The target was a DUF4404 domain-containing protein from Steroidobacteraceae, and the site on it was a largely helical, greasy surface. Leucine, isoleucine, valine and alanine supplied most of it, with acidic residues, arginine and histidine set among them. A binder there had two problems to solve at once: to fill the hydrophobic surface with side chains of suitable size, and to give the charged groups partners of opposite sign. The starting binder was an 89-residue, three-helix protein. Structures and effects on binding alike were computed, presumably reasonable guesses rather than measured results.

Target sequence: MSQDIQQHILALHARLEGLDRDSVDSRTRESLMLLLSDLTRLLGAASLDNEDHPLTERLEQLAVSFEAEHPAVGTAVRQLIDALAKAGI

Starting binder sequence: MSEEIKEKIKEAFKEFLEKLAEIYKEMIEEEGIPKEEVIGIAEFANDLLILAAVIIGIKEVGKEGAEELLEELVEISDEELEKFKKEVN

In the starting model, binder helix 1 set Phe16 against the target's Ala76, Val77 and Leu80. Helix 2 supplied the broadest greasy surface, including Phe44, Leu48, Leu51 and Ile55. Helix 3 added polar contacts, among them a salt bridge from binder Asp78 to target Arg15. This design was the first template; each variant below was compared with the template of the moment.

Variant Tyr24Leu/Leu48Tyr: predicted affinity down, by a wide margin. The template stayed. Binder Tyr24, on helix 1, had rested against target Val73, and Leu24 kept only a marginal contact there. On helix 2, Leu48 had sat among target Leu32, Leu62, Phe66 and Val77; Tyr48 met Leu12, Leu39, Leu59 and Leu62 instead, and the whole binder shifted. The larger, more polar tyrosine was probably a poor substitute for leucine in that greasy setting, though the paired replacement at 24 clouds the reading.

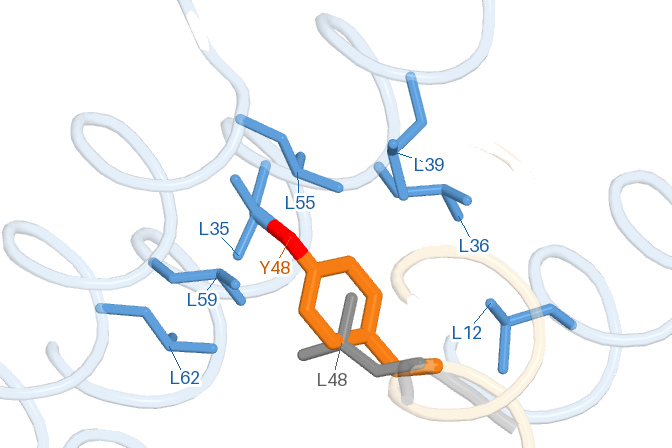
Close-up of Leu48Tyr, with the old binder laid onto the new pose: old side chain gray, new one orange, and target residues, including Leu12, Leu39, Leu59 and Leu62, blue. In every panel, a dashed line is a polar contact in that particular model; the description keeps to bonds found in a majority of the models.

It seemed from the prediction that the Tyr24Asn/Gly62Ala variant would bind the target far less strongly than the template, which was kept. Tyr24 had covered target Val73, while Gly62, in the loop between helices 2 and 3, had only grazed target Leu48. The model gave no dependable placement for the variant, so its new contacts could not be read. Asparagine is smaller and more polar than tyrosine, a likely handicap beside a valine, but the share owed to Gly62Ala remained unknown.

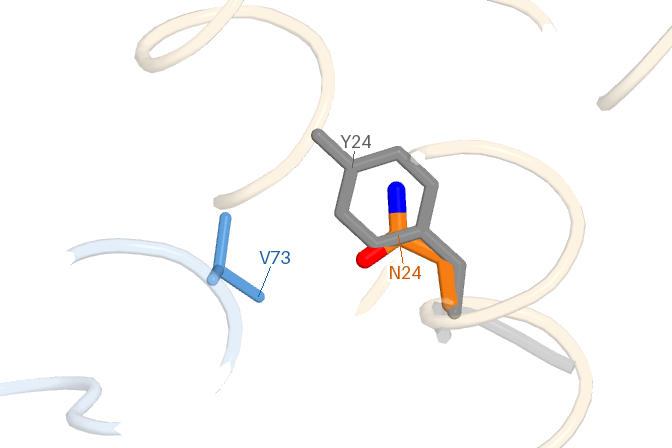
Close-up of Tyr24Asn, with the variant laid onto the earlier design's pose, and target Val73.

Leu48Asn/Ile55Phe was predicted likely to disfavor complex formation strongly, and it was not carried forward. Both positions lie on helix 2. Leu48 had touched target Leu32, Leu62, Phe66 and Val77; Ile55 had touched Leu35, Leu39 and Leu55. Again the model could not place the binder reliably. A polar amide at 48 would be expected to suit those hydrophobic neighbors badly; whether the bulkier phenylalanine at 55 also did harm could not be separated.

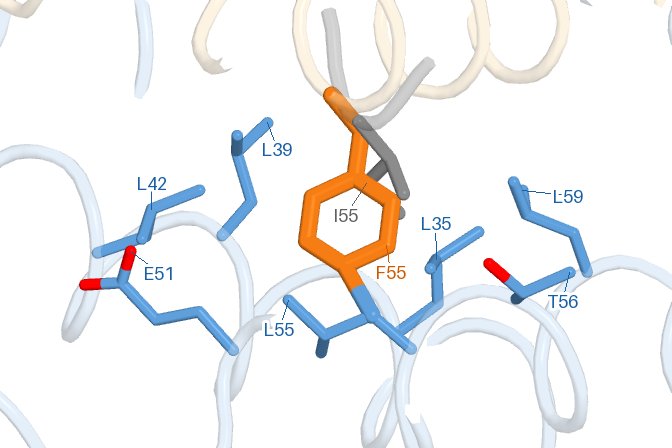
Close-up of Ile55Phe, with target residues including Leu35, Leu39, Leu55 and Leu59.

Should Tyr24Phe/Leu49Glu have been adopted, the target was expected to be held much more weakly, so the template stood. Phe24 would have kept the aromatic ring and lost only the hydroxyl. Leu49, on helix 2, had lain against target Val77 and Leu80, and Glu49 brought a negative charge to that greasy pair. The charge is the likelier problem, but no trustworthy pose was available to confirm it, and the loss of the hydroxyl was not tested alone.

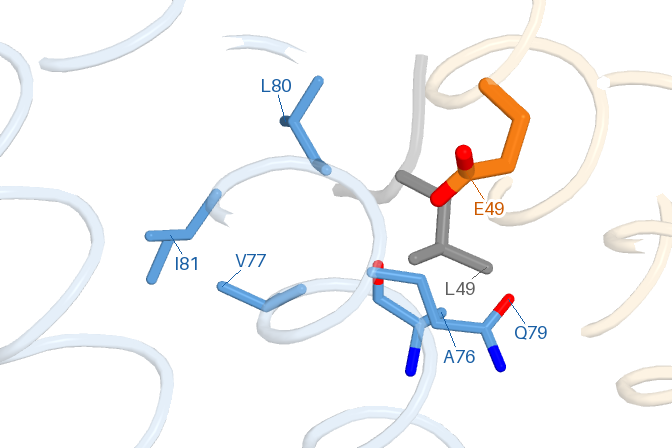
Close-up of Leu49Glu, with target residues including Val77 and Leu80.

Regarding the target, the Glu37Met/Asp47Glu variant was predicted to be a far worse binder than the template, which was retained. Glu37, near the start of helix 2, had sat close to target Asp22, a like charge, while its backbone hydrogen-bonded to target Ser23. Asp47, farther along the helix, had formed a salt bridge with target Arg15 and touched Leu16. Glu47 preserved the charge on a longer side chain. No reliable pose emerged, and the earlier contacts alone do not explain so large a drop.

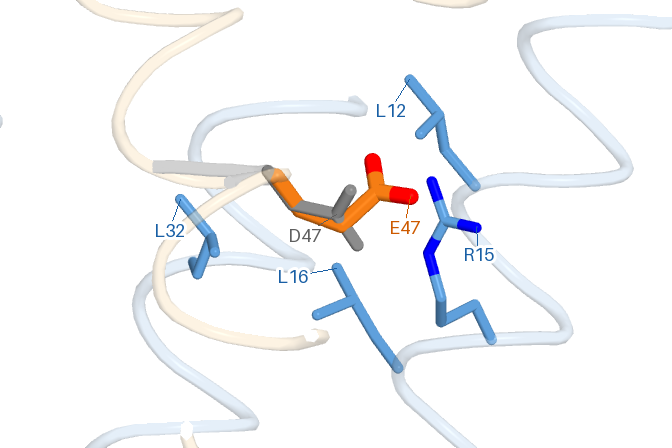
Close-up of Asp47Glu, with the variant laid onto the earlier design's pose, and target Leu12, Arg15, Leu16 and Leu32.

Variant Ala12Ile/Glu71Lys on the binder: predicted affinity increased relative to the template. It became the new template. Ala12, on helix 1, had made no steady contact with the target; Ile12 reached Leu80 and Leu84. On helix 3, Glu71 had faced the like charge of target Asp4 while touching Ile5 and His8. Lys71 kept those neighbors and formed a salt bridge with Asp4. Exchanging a repulsion for an attraction probably helped, but the added isoleucine may have contributed too, and the pair was not split.

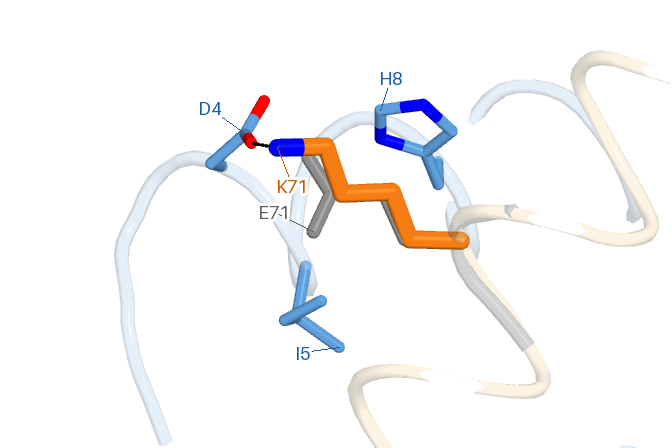
Close-up of Glu71Lys, with target Asp4, Ile5 and His8.

Variant Leu48Val/Ile55Leu: predicted affinity down, again by a wide margin, with the template unchanged. Val48 still met target Leu32 and Phe66 but lost Leu62 and Val77. Leu55 held on to Leu35 and Leu39 and exchanged Leu55 of the target for Leu59. Elsewhere, binder Tyr24 and Met27 both came away from target Val73. Valine is shorter than leucine and probably left part of the surface around position 48 unfilled, although Ile55Leu changed the same helix at the same time.

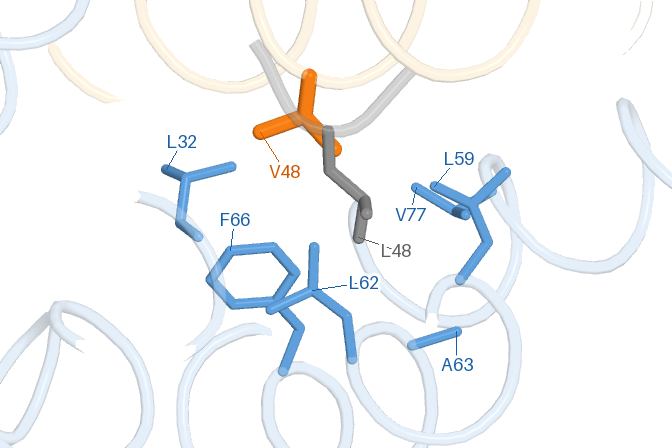
Close-up of Leu48Val, with target residues including Leu32, Leu62, Phe66 and Val77.

It seemed from the prediction that the Asp47Ile/Leu49Ala variant would bind the target more strongly than the template, and it became the next template. Asp47 had paired with target Arg15 and touched Leu16. Ile47 gave up that salt bridge and lay against Leu12, Leu16 and Leu32. Ala49 retained only a slight contact with Leu80, where Leu49 had also covered Val77. A greasy side chain probably suited the leucines around position 47 better than a charged one, and binder Asp78 still paired with Arg15. The trimming at 49 was at least tolerated in this company.

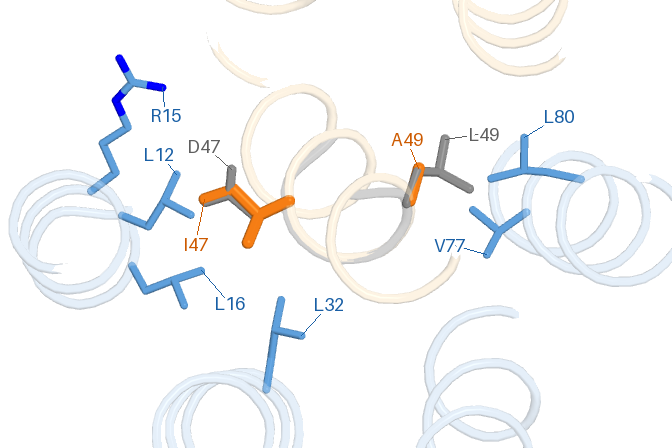
Close-up of Asp47Ile and Leu49Ala, with target Leu12, Arg15, Leu16, Leu32, Val77 and Leu80.

Ile23Val/Glu75Ser was predicted likely to leave complex formation about unaffected, and the template was kept. Ile23, on helix 1, had touched target Ala72; Val23 made only light contact with Ala72 and Val73. Glu75, on helix 3, had lightly met target His8, and Ser75 met nothing steadily. Both contacts were small to begin with, which may be why the prediction hardly moved.

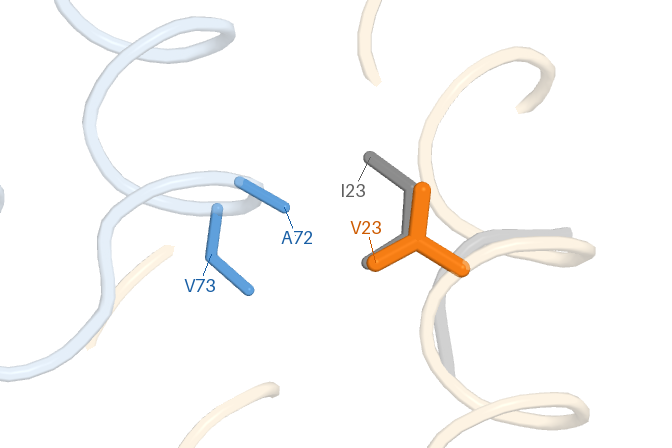
Close-up of Ile23Val, with target Ala72 and Val73.

Should Ile12Glu/Glu60Arg have been adopted, the target was expected to be held about equally tightly; the template was not replaced. Ile12 had touched target Ala83 and Leu84, and Glu12 kept only Leu84. At the end of helix 2, Glu60 had rested on target Gly88. The side chain of Arg60 instead hydrogen-bonded to the backbone of Gly88 and Ile89 and lay against Ile89. The gain at 60 may have offset a loss at 12, but the two were not tested apart.

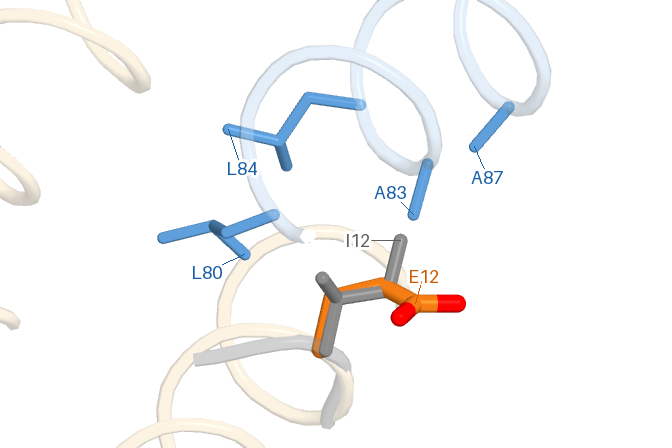
Close-up of Ile12Glu, with target Leu80, Ala83, Leu84 and Ala87.

Regarding the target, the Ile41Trp/Glu67Tyr variant was predicted to be a far worse binder than the template, which stayed in place. Ile41, on helix 2, had touched target Ser23, His70 and Val73. Trp41 gained a side-chain hydrogen bond to the backbone of Ser23 but lost Val73. On helix 3, Tyr67 kept target Ile5 and lost Leu43. Contacts from binder Ile23 and Glu37 also disappeared. The much bulkier tryptophan may have disturbed its surroundings, though Tyr67 could share the blame.

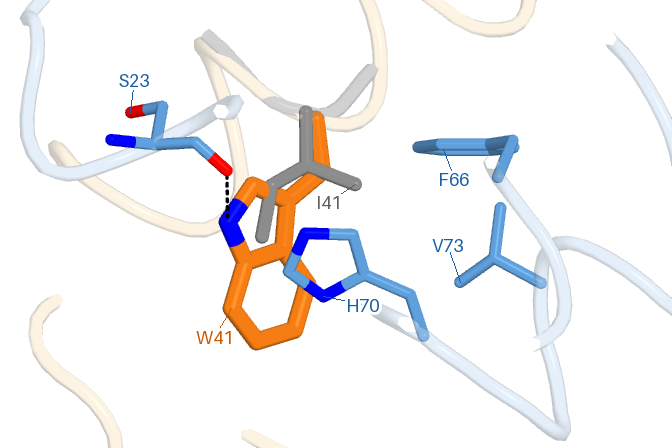
Close-up of Ile41Trp, with target Ser23, Phe66, His70 and Val73.

Variant Leu51Ile/Asp78Trp on the binder: predicted affinity about matched to the template, so nothing was carried forward. Ile51, on helix 2, kept target Leu32, Leu35 and Leu36 and added Leu39. On helix 3, Trp78 lost Asp78's salt bridge with target Arg15 but still lay against that arginine. Binder Glu43 formed a salt bridge with Arg15 in its place, which may have compensated for the missing aspartate.

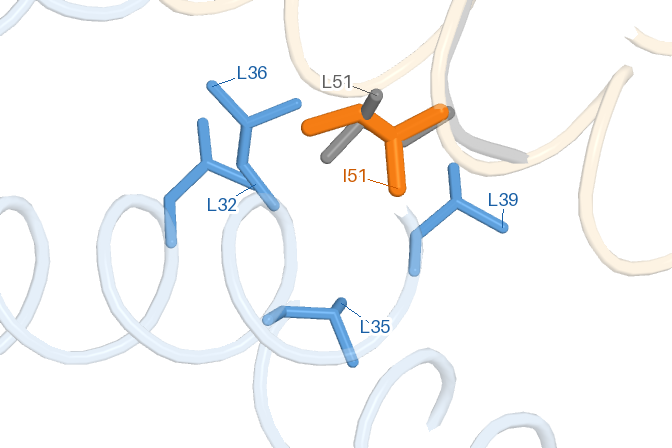
Close-up of Leu51Ile, with target Leu32, Leu35, Leu36 and Leu39.

Variant Leu20Arg/Ala52Leu: predicted affinity down, and the template was retained. Leu20, on helix 1, had touched target Val73 and Ala76; Arg20 made no steady contact with the target. On helix 2, Leu52 kept Ala52's contact with target Leu59 and added Ile81. The lost greasy contact at 20 probably mattered, since a charged arginine suits valine and alanine poorly. The larger residue at 52 may also have played a part, as binder Ala53 lost target Leu84.

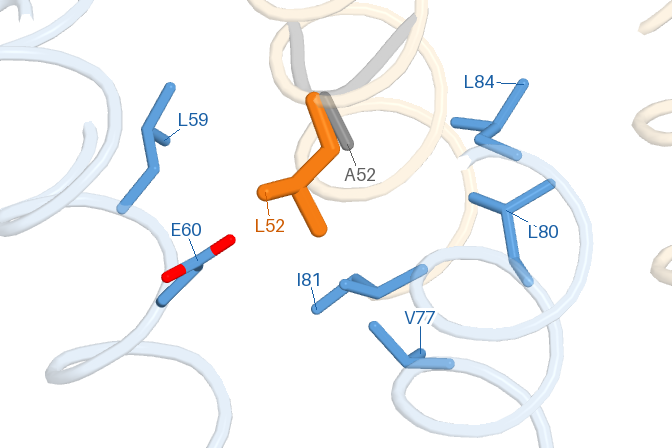
Close-up of Ala52Leu, with target residues including Leu59, Ile81 and Leu84.

It seemed from the prediction that the Glu67Ile/Lys71His variant would bind the target less strongly than the template, which remained. Ile67 kept both of Glu67's neighbors on the target, Ile5 and Leu43. His71 hydrogen-bonded to target His8 but lost Lys71's salt bridge with Asp4. That lost charge pairing is the plainest candidate for the decline, with some doubt left by the change at 67.

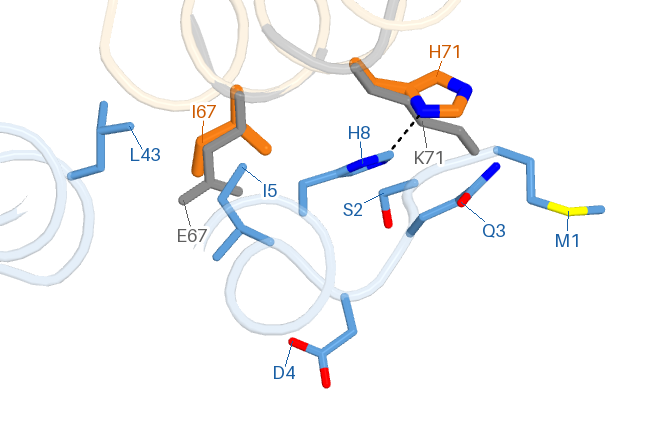
Close-up of Glu67Ile and Lys71His, with target residues including Asp4, Ile5, His8 and Leu43.

Phe13Leu/Phe16Leu was predicted likely to leave complex formation about unaffected, and the template was kept. Both residues are on helix 1. Leu13 repeated Phe13's slight contact with target Leu80, and Leu16 touched the same Ala76, Val77 and Leu80 as Phe16. The aromatic rings were apparently not essential here; leucine still offered a hydrophobic surface.

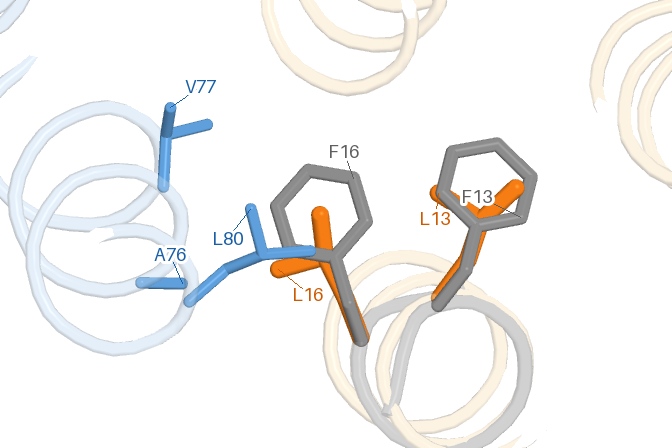
Close-up of Phe16Leu and Phe13Leu, with target Ala76, Val77 and Leu80.

Should Lys63Gln/Glu67Leu have been adopted, the target was expected to be held about equally tightly, so the template again stood. At the start of helix 3, Lys63 had touched target Leu43 and Leu48, with its side chain hydrogen-bonded to the backbone of Ala45. Gln63 kept all of this and added a hydrogen bond to the backbone of Leu43. Leu67 kept Ile5 and Leu43 and added Met1. The contacts do not show why these additions brought no predicted gain.

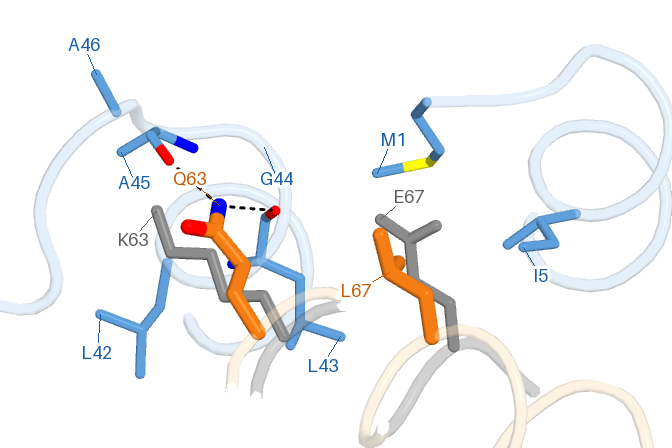
Close-up of Lys63Gln and Glu67Leu, with target residues including Met1, Ile5, Leu43 and Ala45.

The best design overall therefore carried Ala12Ile, Asp47Ile, Leu49Ala and Glu71Lys, and was predicted to bind far better than the starting binder.

Final binder sequence: MSEEIKEKIKEIFKEFLEKLAEIYKEMIEEEGIPKEEVIGIAEFANILAILAAVIIGIKEVGKEGAEELLKELVEISDEELEKFKKEVN

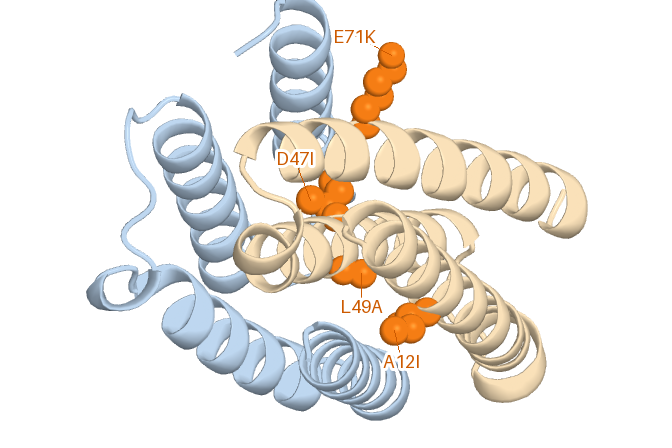
The whole final complex, with the target pale blue, the binder pale orange, and the side chains that differ from the start shown as orange spheres.

The predictions favor a binder whose second helix presents a well-fitted hydrophobic face. Leu48 is central to it: tyrosine, asparagine and valine there all accompanied large predicted losses, though always with a second replacement. Ile55 deserves similar caution, as phenylalanine and leucine appeared only in poor variants that also changed 48. Position 47 favors a greasy side chain facing target Leu12, Leu16 and Leu32, while 49 accepts a small alanine but probably not a charge. At 51, leucine and isoleucine seem interchangeable.

On helix 1, hydrophobic residues suit positions 16 and 20; leucine can apparently stand in for phenylalanine at 16, while arginine at 20 is best avoided. Tyr24 is prudent to keep, since every variant that changed it fell sharply, but its own role was never isolated. Ile12 adds contact, yet the tolerance of glutamate there, alongside Glu60Arg, leaves its value uncertain.

For charge, the predictions favor a positive residue at 71, opposite target Asp4. Target Arg15 welcomes an acidic partner, but no single one appears indispensable. Position 63 wants a side chain that can hydrogen-bond to the target's backbone, which lysine and glutamine both did. What to avoid is charge or polarity set against the leucine- and valine-rich surface, like charges brought together, and bulky aromatics such as tryptophan at 41, with the caution that most of these lessons come from paired replacements.